# Designing a minibinder for an ArsR-type protein

The target is a bacterial protein with an ArsR-type helix-turn-helix domain. The site spans neighbouring helices, where a hydrophobic patch is bordered by polar and charged side chains.

Target sequence: MYTTPDLQLIPETAAVFSNAARLGILERLMTGPCIVGDLVQSTGLEQAVISKQLGLLRSAGLLVCQAQGRCREYRLAHPEAVASALSALSILGEAVASNLRDCPKRTVRKTRTGQSSKEVLP

The 68-residue binder meets this site with two helices and the loop between them.

Starting binder: SNHLTPEQEERARELLAEQRELRRMLAEELAKMPPGAPLEEWSPRAREIMRQFWRSMRKYVEILEQLQ

Co-folded model of the target and the binder:
């Protein structure tokens, strides 16, 4: 059991959800364990990109791997906790989007020069 | 630049609404299983809902990545 608050782990685990390539890898892992070749095929990304993302996911504690013959087989760790985290992020995204819509004057528009706040989500 | 097009904004809204429904469906399925069940013990329906949830979030993040 961690002795630190879960919030101290958020930077690494939250960063997982900010990258579409990593989310695609996690999407594929829901159909079962896989090797890098399966991920190349399902995502269309180069193997080097996928290997880097797998390293990041493993370092964040979201994957486990084991030798399977001459390959490493990857699986999703902690699926119920990951489901809870994904749900929480989805709720937050929806709430933030609603808040920005409810305050249209919040954006002091300076004609898209980058000097004003912008709506990031609908 | 830093704006969603109207088309991107509409797609983002649809994905968020989809995620709301997927959250409800997933909670229903997980309530039918023992707490802490490993993924291989999840029902096929729960796994498929979770996969769709990941896909929906991925598509959402892809839209946001186009702003960068």
């Amino acid at each position: 059991m961690y002795t630190t608050p879960d919030l101290q782990l958020i930077p690494e685990t939250a960063a997982v959800f900010s990258n579409a390539a990593r989310l695609g890898i996690l999407e594929r892992l829901m159909t079962g364990p896989c090797i890098v070749g399966d991920l190349v095929q399902s995502t269309g990304l180069e193997q080097a990109v996928i290997s880097k993302q797998l390293g990041l996911l493993r370092s964040a504690g979201l994957l486990v791997c084991q030798a399977q013959g001459r390959c490493r087989e990857y699986r999703l760790a902690h699926p119920e906790a990951v489901a809870s985290a994904l749900s929480a992020l989805s709720i937050l995204g929806e709430a933030v989007a609603s808040n920005l819509r409810d305050c249209p004057k919040r954006t002091v528009r300076k004609t898209r020069t980058g000097q004003s706040s912008k709506e990031v989500l609908p | 630049s830093n704006h969603l097009t109207p088309e991107q904004e509409e797609r983002a809204r649809e994905l968020l609404a989809e995620q709301r429904e997927l959250r409800r469906m997933l909670a229903e399925e997980l309530a039918k299983m023992p707490p802490g069940a490993p993924l291989e013990e999840w029902s096929p329906r729960a796994r498929e809902i979770m996969r769709q949830f990941w896909r929906s979030m991925r598509k959402y993040v892809e839209i946001l990545e186009q702003l960068q």

All structures and binding effects here are computed predictions, not experimental findings. Each mutant is built on the best design so far and compared with it.

## Both helices and the connecting loop

What does changing binder alanine 12 to methionine do to affinity? It raises predicted affinity, and the substitution is kept. Neither residue at this helix 1 position touches the target consistently, so contacts do not explain the gain.

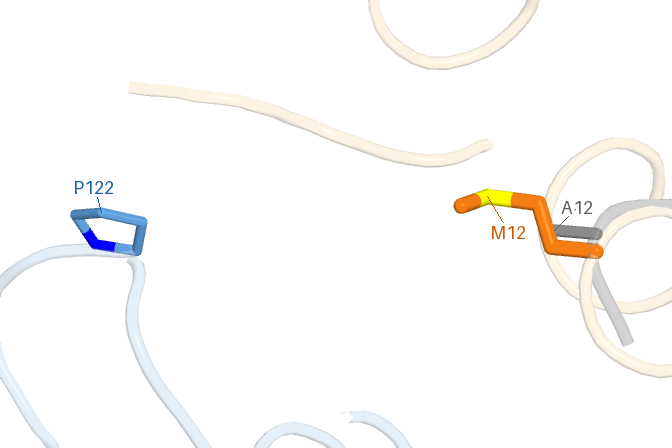
Alanine 12 to methionine near target Pro122, with the old side chain gray, the new one orange and target residues blue. Here and below, any dashes link polar atoms that lie close in one sampled model; the discussion ignores those that don't recur across predictions.

Is binding lost with arginine 47 to tyrosine? Yes, predicted binding declines sharply, and the mutant finds no reliable placement on the target. In helix 2, Arg47 only grazes target Met30. A rigid ring may fit poorly where a flexible, charged chain sits, but so light a contact leaves the cause uncertain.

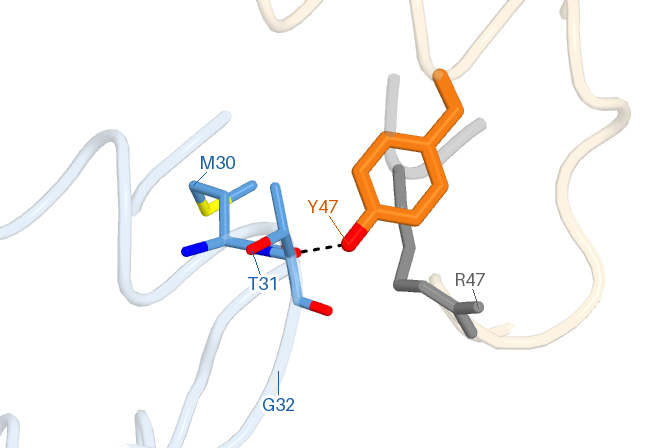
Arginine 47 to tyrosine, with target Met30, Thr31 and Gly32.

Does phenylalanine 53 to leucine make the binder bind better? No, it is predicted to bind worse. From helix 2, Phe53 covers target Leu86, Ser87 and Ser90, whereas leucine reaches only Leu86. Binder Arg23 gains packing against Ser90, but that apparently cannot replace the broad ring.

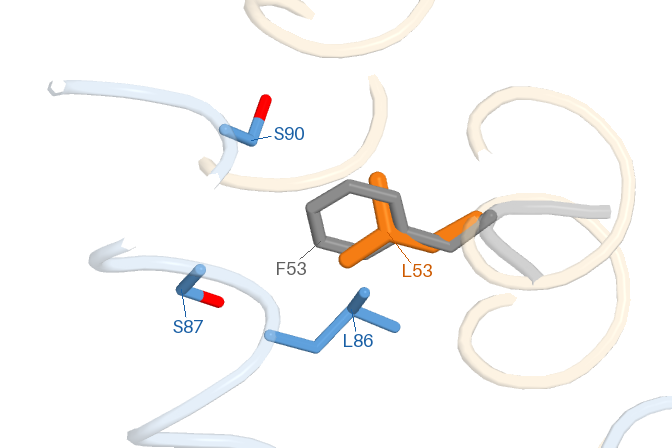
Phenylalanine 53 to leucine, with target Leu86, Ser87 and Ser90.

How does the tryptophan 42 to leucine mutant fare? It fares far worse in the prediction, with no dependable bound arrangement. Trp42 lies in the loop and rests against target Met30 and Pro79. Its large ring probably fills space that leucine cannot, and may also steady the loop.

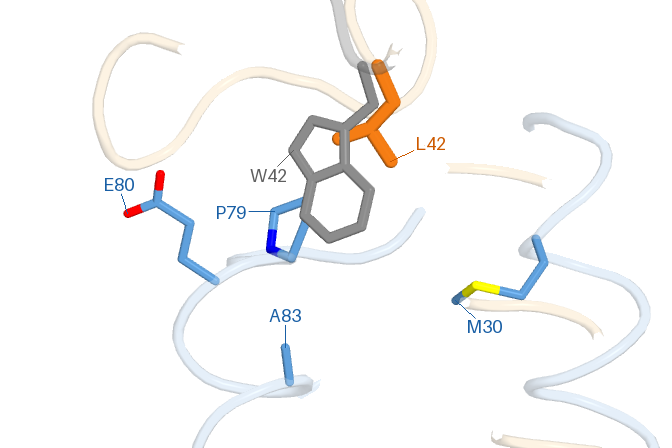
Tryptophan 42 to leucine, with target Met30, Pro79, Glu80 and Ala83.

## Around target Leu23 and Ser90

What happens with methionine 57 to isoleucine? Predicted binding gets weaker. Met57, in helix 2, touches target Leu23, Leu86, Leu89 and Ser90, while isoleucine keeps only Leu23 and Leu86. Binder Gln19, Met50 and Arg51 also lose packing, against Ser90, Leu86 and Glu27 respectively. The shorter, branched chain seems to lack the necessary reach.

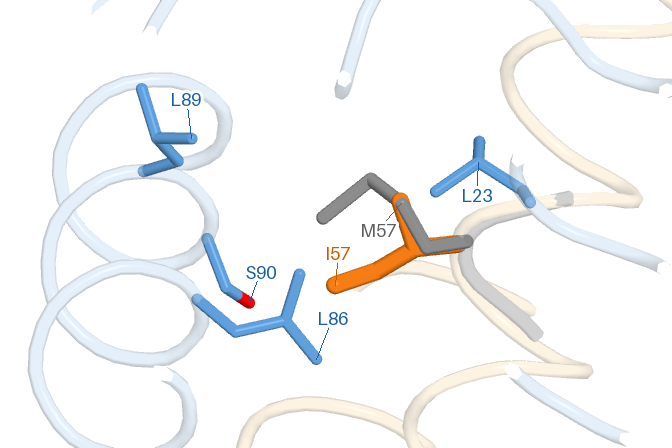
Methionine 57 to isoleucine, with target Leu23, Leu86, Leu89 and Ser90.

What does arginine 58 to tyrosine do to affinity? It greatly lowers predicted affinity, leaving the binder's position uncertain. Arg58, in helix 2, lies against target Ala20 and Leu23 and forms a salt bridge with Glu27. Tyrosine has neither the charge nor the flexibility, a likely reason for the drop.

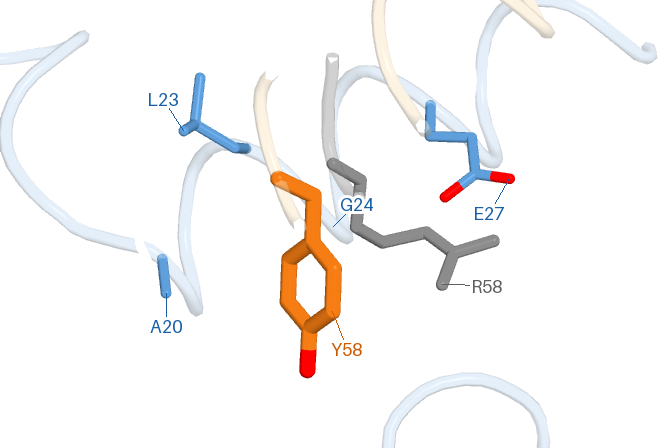
Arginine 58 to tyrosine, with target Ala20, Leu23, Gly24 and Glu27.

Is binding lost with arginine 23 to glutamine? Yes, modelled binding falls steeply. From helix 1, Arg23 touches target Ser87 and Ile91, hydrogen-bonds to Ser90 and pairs with the negative charge of Glu94. Shorter, neutral glutamine retains only Ser87, and binder Met50 loses touch with Leu86. Shedding these contacts with nothing in return may explain the fall.

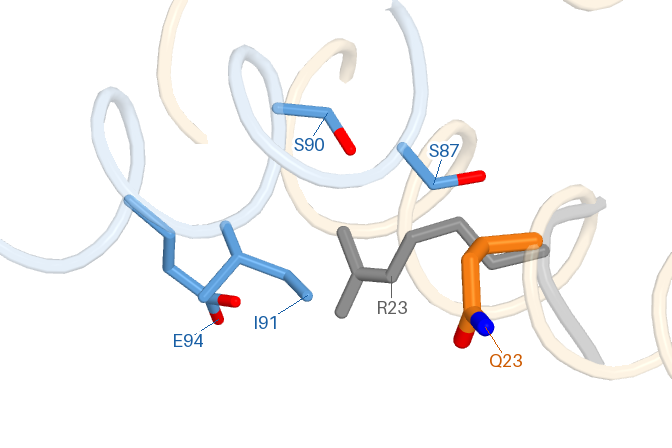
Arginine 23 to glutamine, with target Ser87, Ser90, Ile91 and Glu94.

## The N-terminus, the loop and helix 2

Does asparagine 2 to glutamine improve binding? No, predicted binding stays about the same, and Asn2 remains. Both are similar amides, and neither makes a lasting target contact from the binder's N-terminal tail.

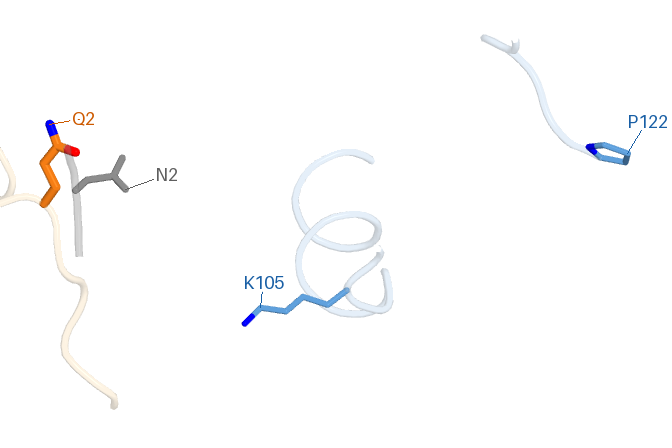
Asparagine 2 to glutamine, with target Lys105 and Pro122.

How does leucine 39 to phenylalanine compare with the best design so far? It is predicted to fare worse. Both side chains reach from the loop to target Met30 and Pro79, but in the mutant, binder Met50 no longer meets Leu86. The bulkier ring gains no partners and may disturb the surrounding fit.

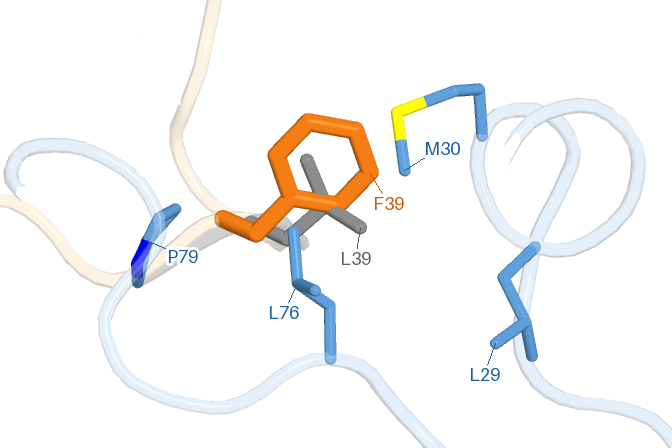
Leucine 39 to phenylalanine, with target Leu29, Met30, Leu76 and Pro79.

What happens with methionine 57 to valine? Computed binding weakens. Of methionine's partners, valine keeps only target Leu86. Binder Gln19 and Met50 again lose packing, despite new contacts from Arg23 to target Ser90 and from Arg51 to target Thr31. As with isoleucine, a short, branched chain appears to underfill the space.

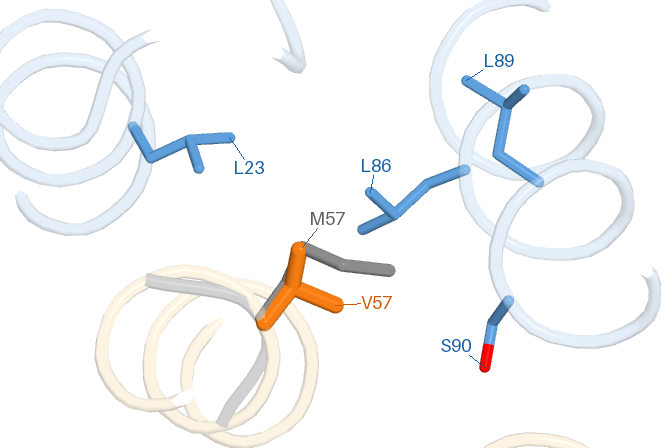
Methionine 57 to valine, with target Leu23, Leu86, Leu89 and Ser90.

What does lysine 59 to leucine do to affinity? It raises predicted affinity, so Leu59 joins Met12 in the best design so far. Neither residue at this helix 2 position holds a target contact. An effect within the binder is possible, but the interface offers no explanation.

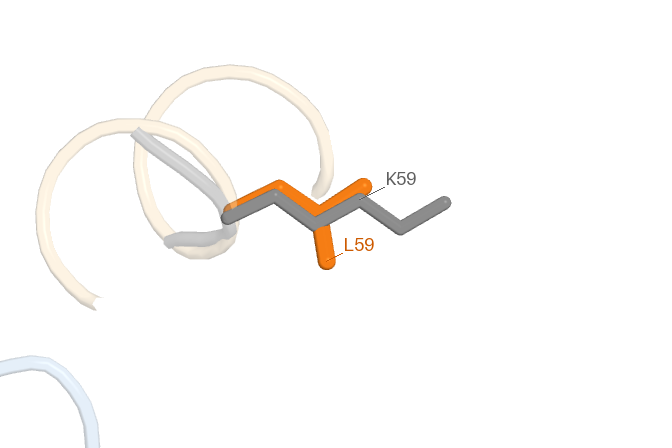
Lysine 59 to leucine, with no target residue close enough to draw.

## Along the target helix from Leu86 to Glu94

Is binding lost with phenylalanine 53 to leucine, now that Leu59 is present? Yes, and this time the predicted decline is large. Leucine again holds target Leu86 but gives up Ser87 and Ser90, which supports the idea that the ring's breadth matters.

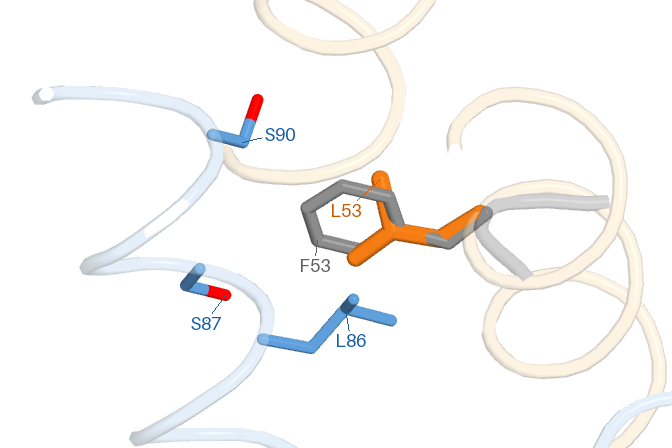
Phenylalanine 53 to leucine, with target Leu86, Ser87 and Ser90.

Does arginine 23 to proline strengthen binding? No, it stays about the same in the prediction, and Arg23 is retained. Proline touches target Ser87 and Ser90 but gives up Ile91, the hydrogen bond and the salt bridge. Nearby, binder Gln19 trades its former Ser90 contacts for a backbone hydrogen bond, Arg20 gains packing on target Glu94 as Leu16 loses it, and binder Leu26 meets target Ala83. Proline often bends helices, and this rearrangement may supply compensation that glutamine lacks. The salt bridge alone therefore cannot explain the glutamine result.

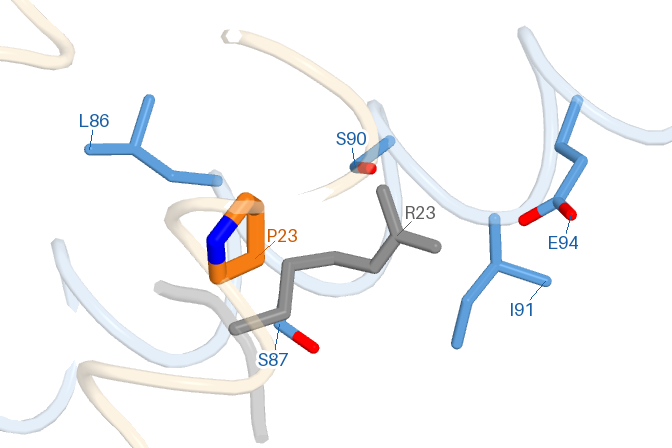
Arginine 23 to proline, with target Leu86, Ser87, Ser90, Ile91 and Glu94.

How does the leucine 16 to isoleucine mutant fare? It fares about equally in the prediction and is not adopted. In helix 1, Leu16 lies against target Gly93 and Glu94. Isoleucine keeps only Glu94, while binder Arg23 gains a hydrogen bond to the backbone of target Ser90. These small changes may cancel out.

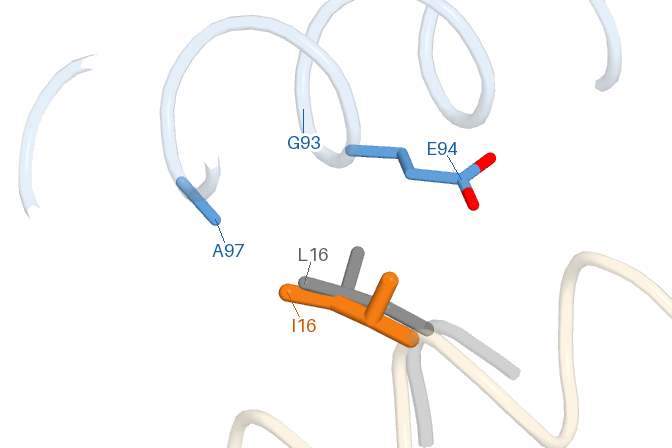
Leucine 16 to isoleucine, with target Gly93, Glu94 and Ala97.

## Around target Met30

What happens with leucine 39 to lysine? Predicted binding gets much weaker, and no trustworthy complex emerges. Leucine's partners, target Met30 and Pro79, are nonpolar and probably make a poor home for a charge. Together with the phenylalanine result, this suggests that both size and hydrophobicity matter.

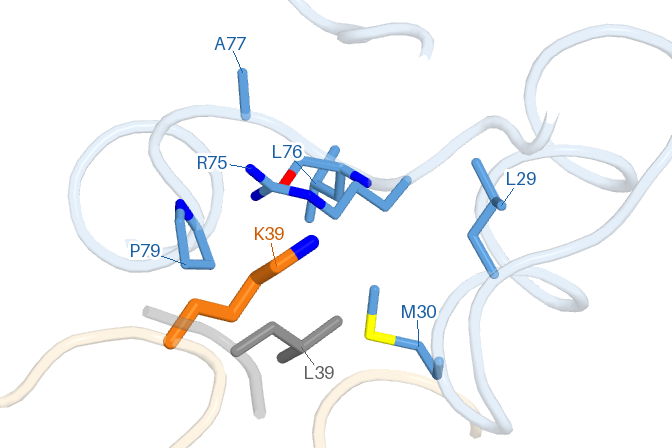
Leucine 39 to lysine, overlaid on the earlier design's pose, with target Leu29, Met30, Arg75, Leu76, Ala77 and Pro79.

What does tryptophan 54 to isoleucine do to affinity? It raises predicted affinity greatly, and the substitution is carried forward. At the centre of the interface, Trp54 in helix 2 touches target Phe17, Leu23, Leu26, Glu27, Met30, Val82 and Leu86. Isoleucine keeps all but Phe17 and Val82. Binder Trp42 gains packing with target Glu80, and binder Glu65 with target Ala20, while Gln19 loses packing with Ser90 and Met57 with Leu23. The smaller side chain may let the binder seat itself better at both ends of the site.

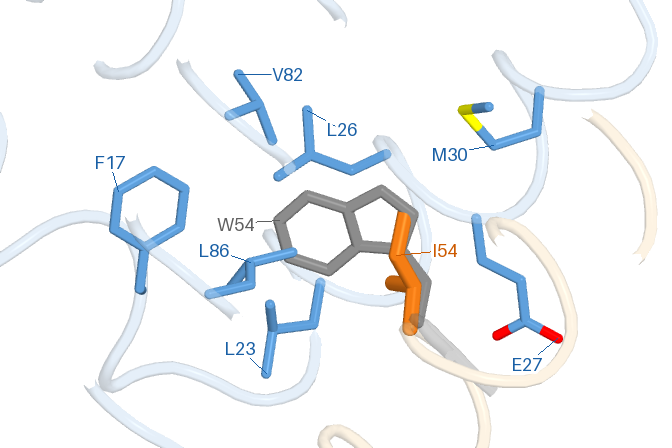
Tryptophan 54 to isoleucine, with target Phe17, Leu23, Leu26, Glu27, Met30, Val82 and Leu86.

## Charges on helix 1

Is binding lost with arginine 13 to glutamate? No, it is predicted to be roughly preserved, and Arg13 stays. Reversing the charge near target Arg101 could replace repulsion with attraction, but either side chain only brushes that residue, probably too lightly to matter.

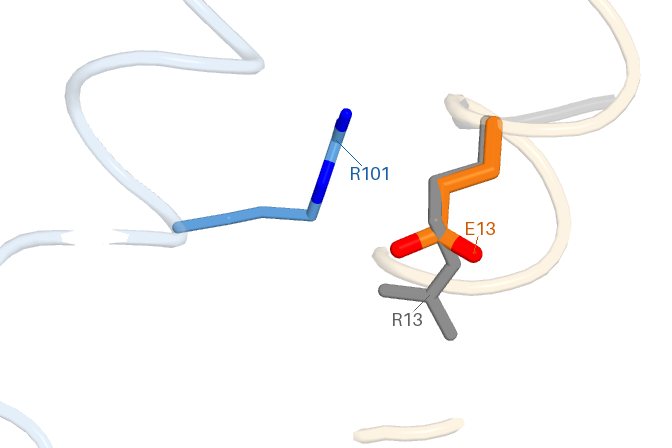
Arginine 13 to glutamate, with target Arg101.

Does arginine 24 to glutamate make the binder bind better? No, modelled binding is about the same, so the substitution is left out. Neither residue engages the target consistently. Neighbouring binder Arg23 loses packing against target Ser90, at no evident cost.

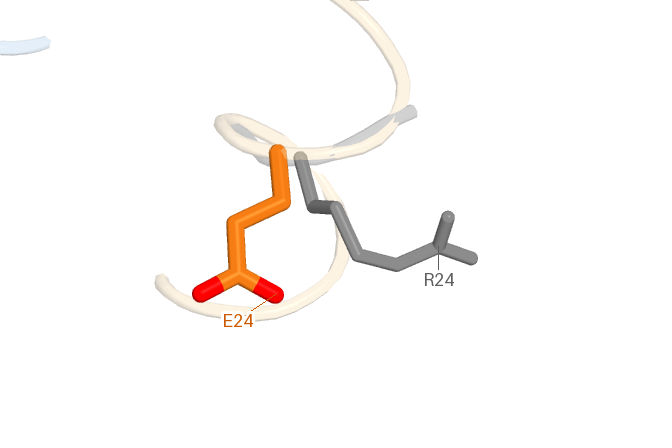
Arginine 24 to glutamate, with no target residue close enough to draw.

## What this target wants from a binder

The best design overall combines alanine 12 to methionine, lysine 59 to leucine and tryptophan 54 to isoleucine. It is predicted to bind far better than the starting binder, with a confidently modelled interface.

Final binder: SNHLTPEQEERMRELLAEQRELRRMLAEELAKMPPGAPLEEWSPRAREIMRQFIRSMRLYVEILEQLQ

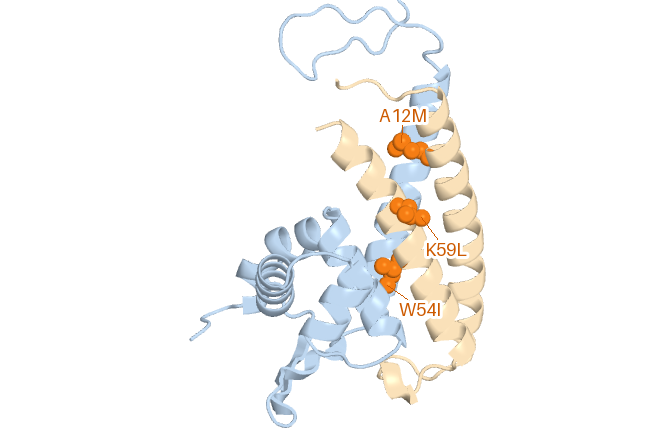
The final complex, with the target pale blue, the binder pale orange and side chains that differ from the start as orange spheres.

The predictions favor a hydrophobic centre with each side chain sized to its place. Binder position 54 prefers compact isoleucine to tryptophan against target Leu23, Leu26, Met30 and Leu86. Position 53 prefers a broad phenylalanine ring, and position 57 a long, unbranched methionine. In the loop, Leu39 and the large Trp42 cover target Met30 and Pro79.

At the rim, the predictions favor binder Arg58 beside target Glu27, and Arg23 beside target Ser90 and Glu94, although proline is tolerated at 23. Binder Arg51 and Arg20 also form salt bridges to Glu27 and Glu94 respectively, but are untested. Met12 and Leu59 help without steady target contacts.

The substitutions to avoid, by these predictions, are leucine at 42 or 53, short branched chains at 57, a charge or extra bulk at 39, tyrosine at 47 or 58, and glutamine at 23.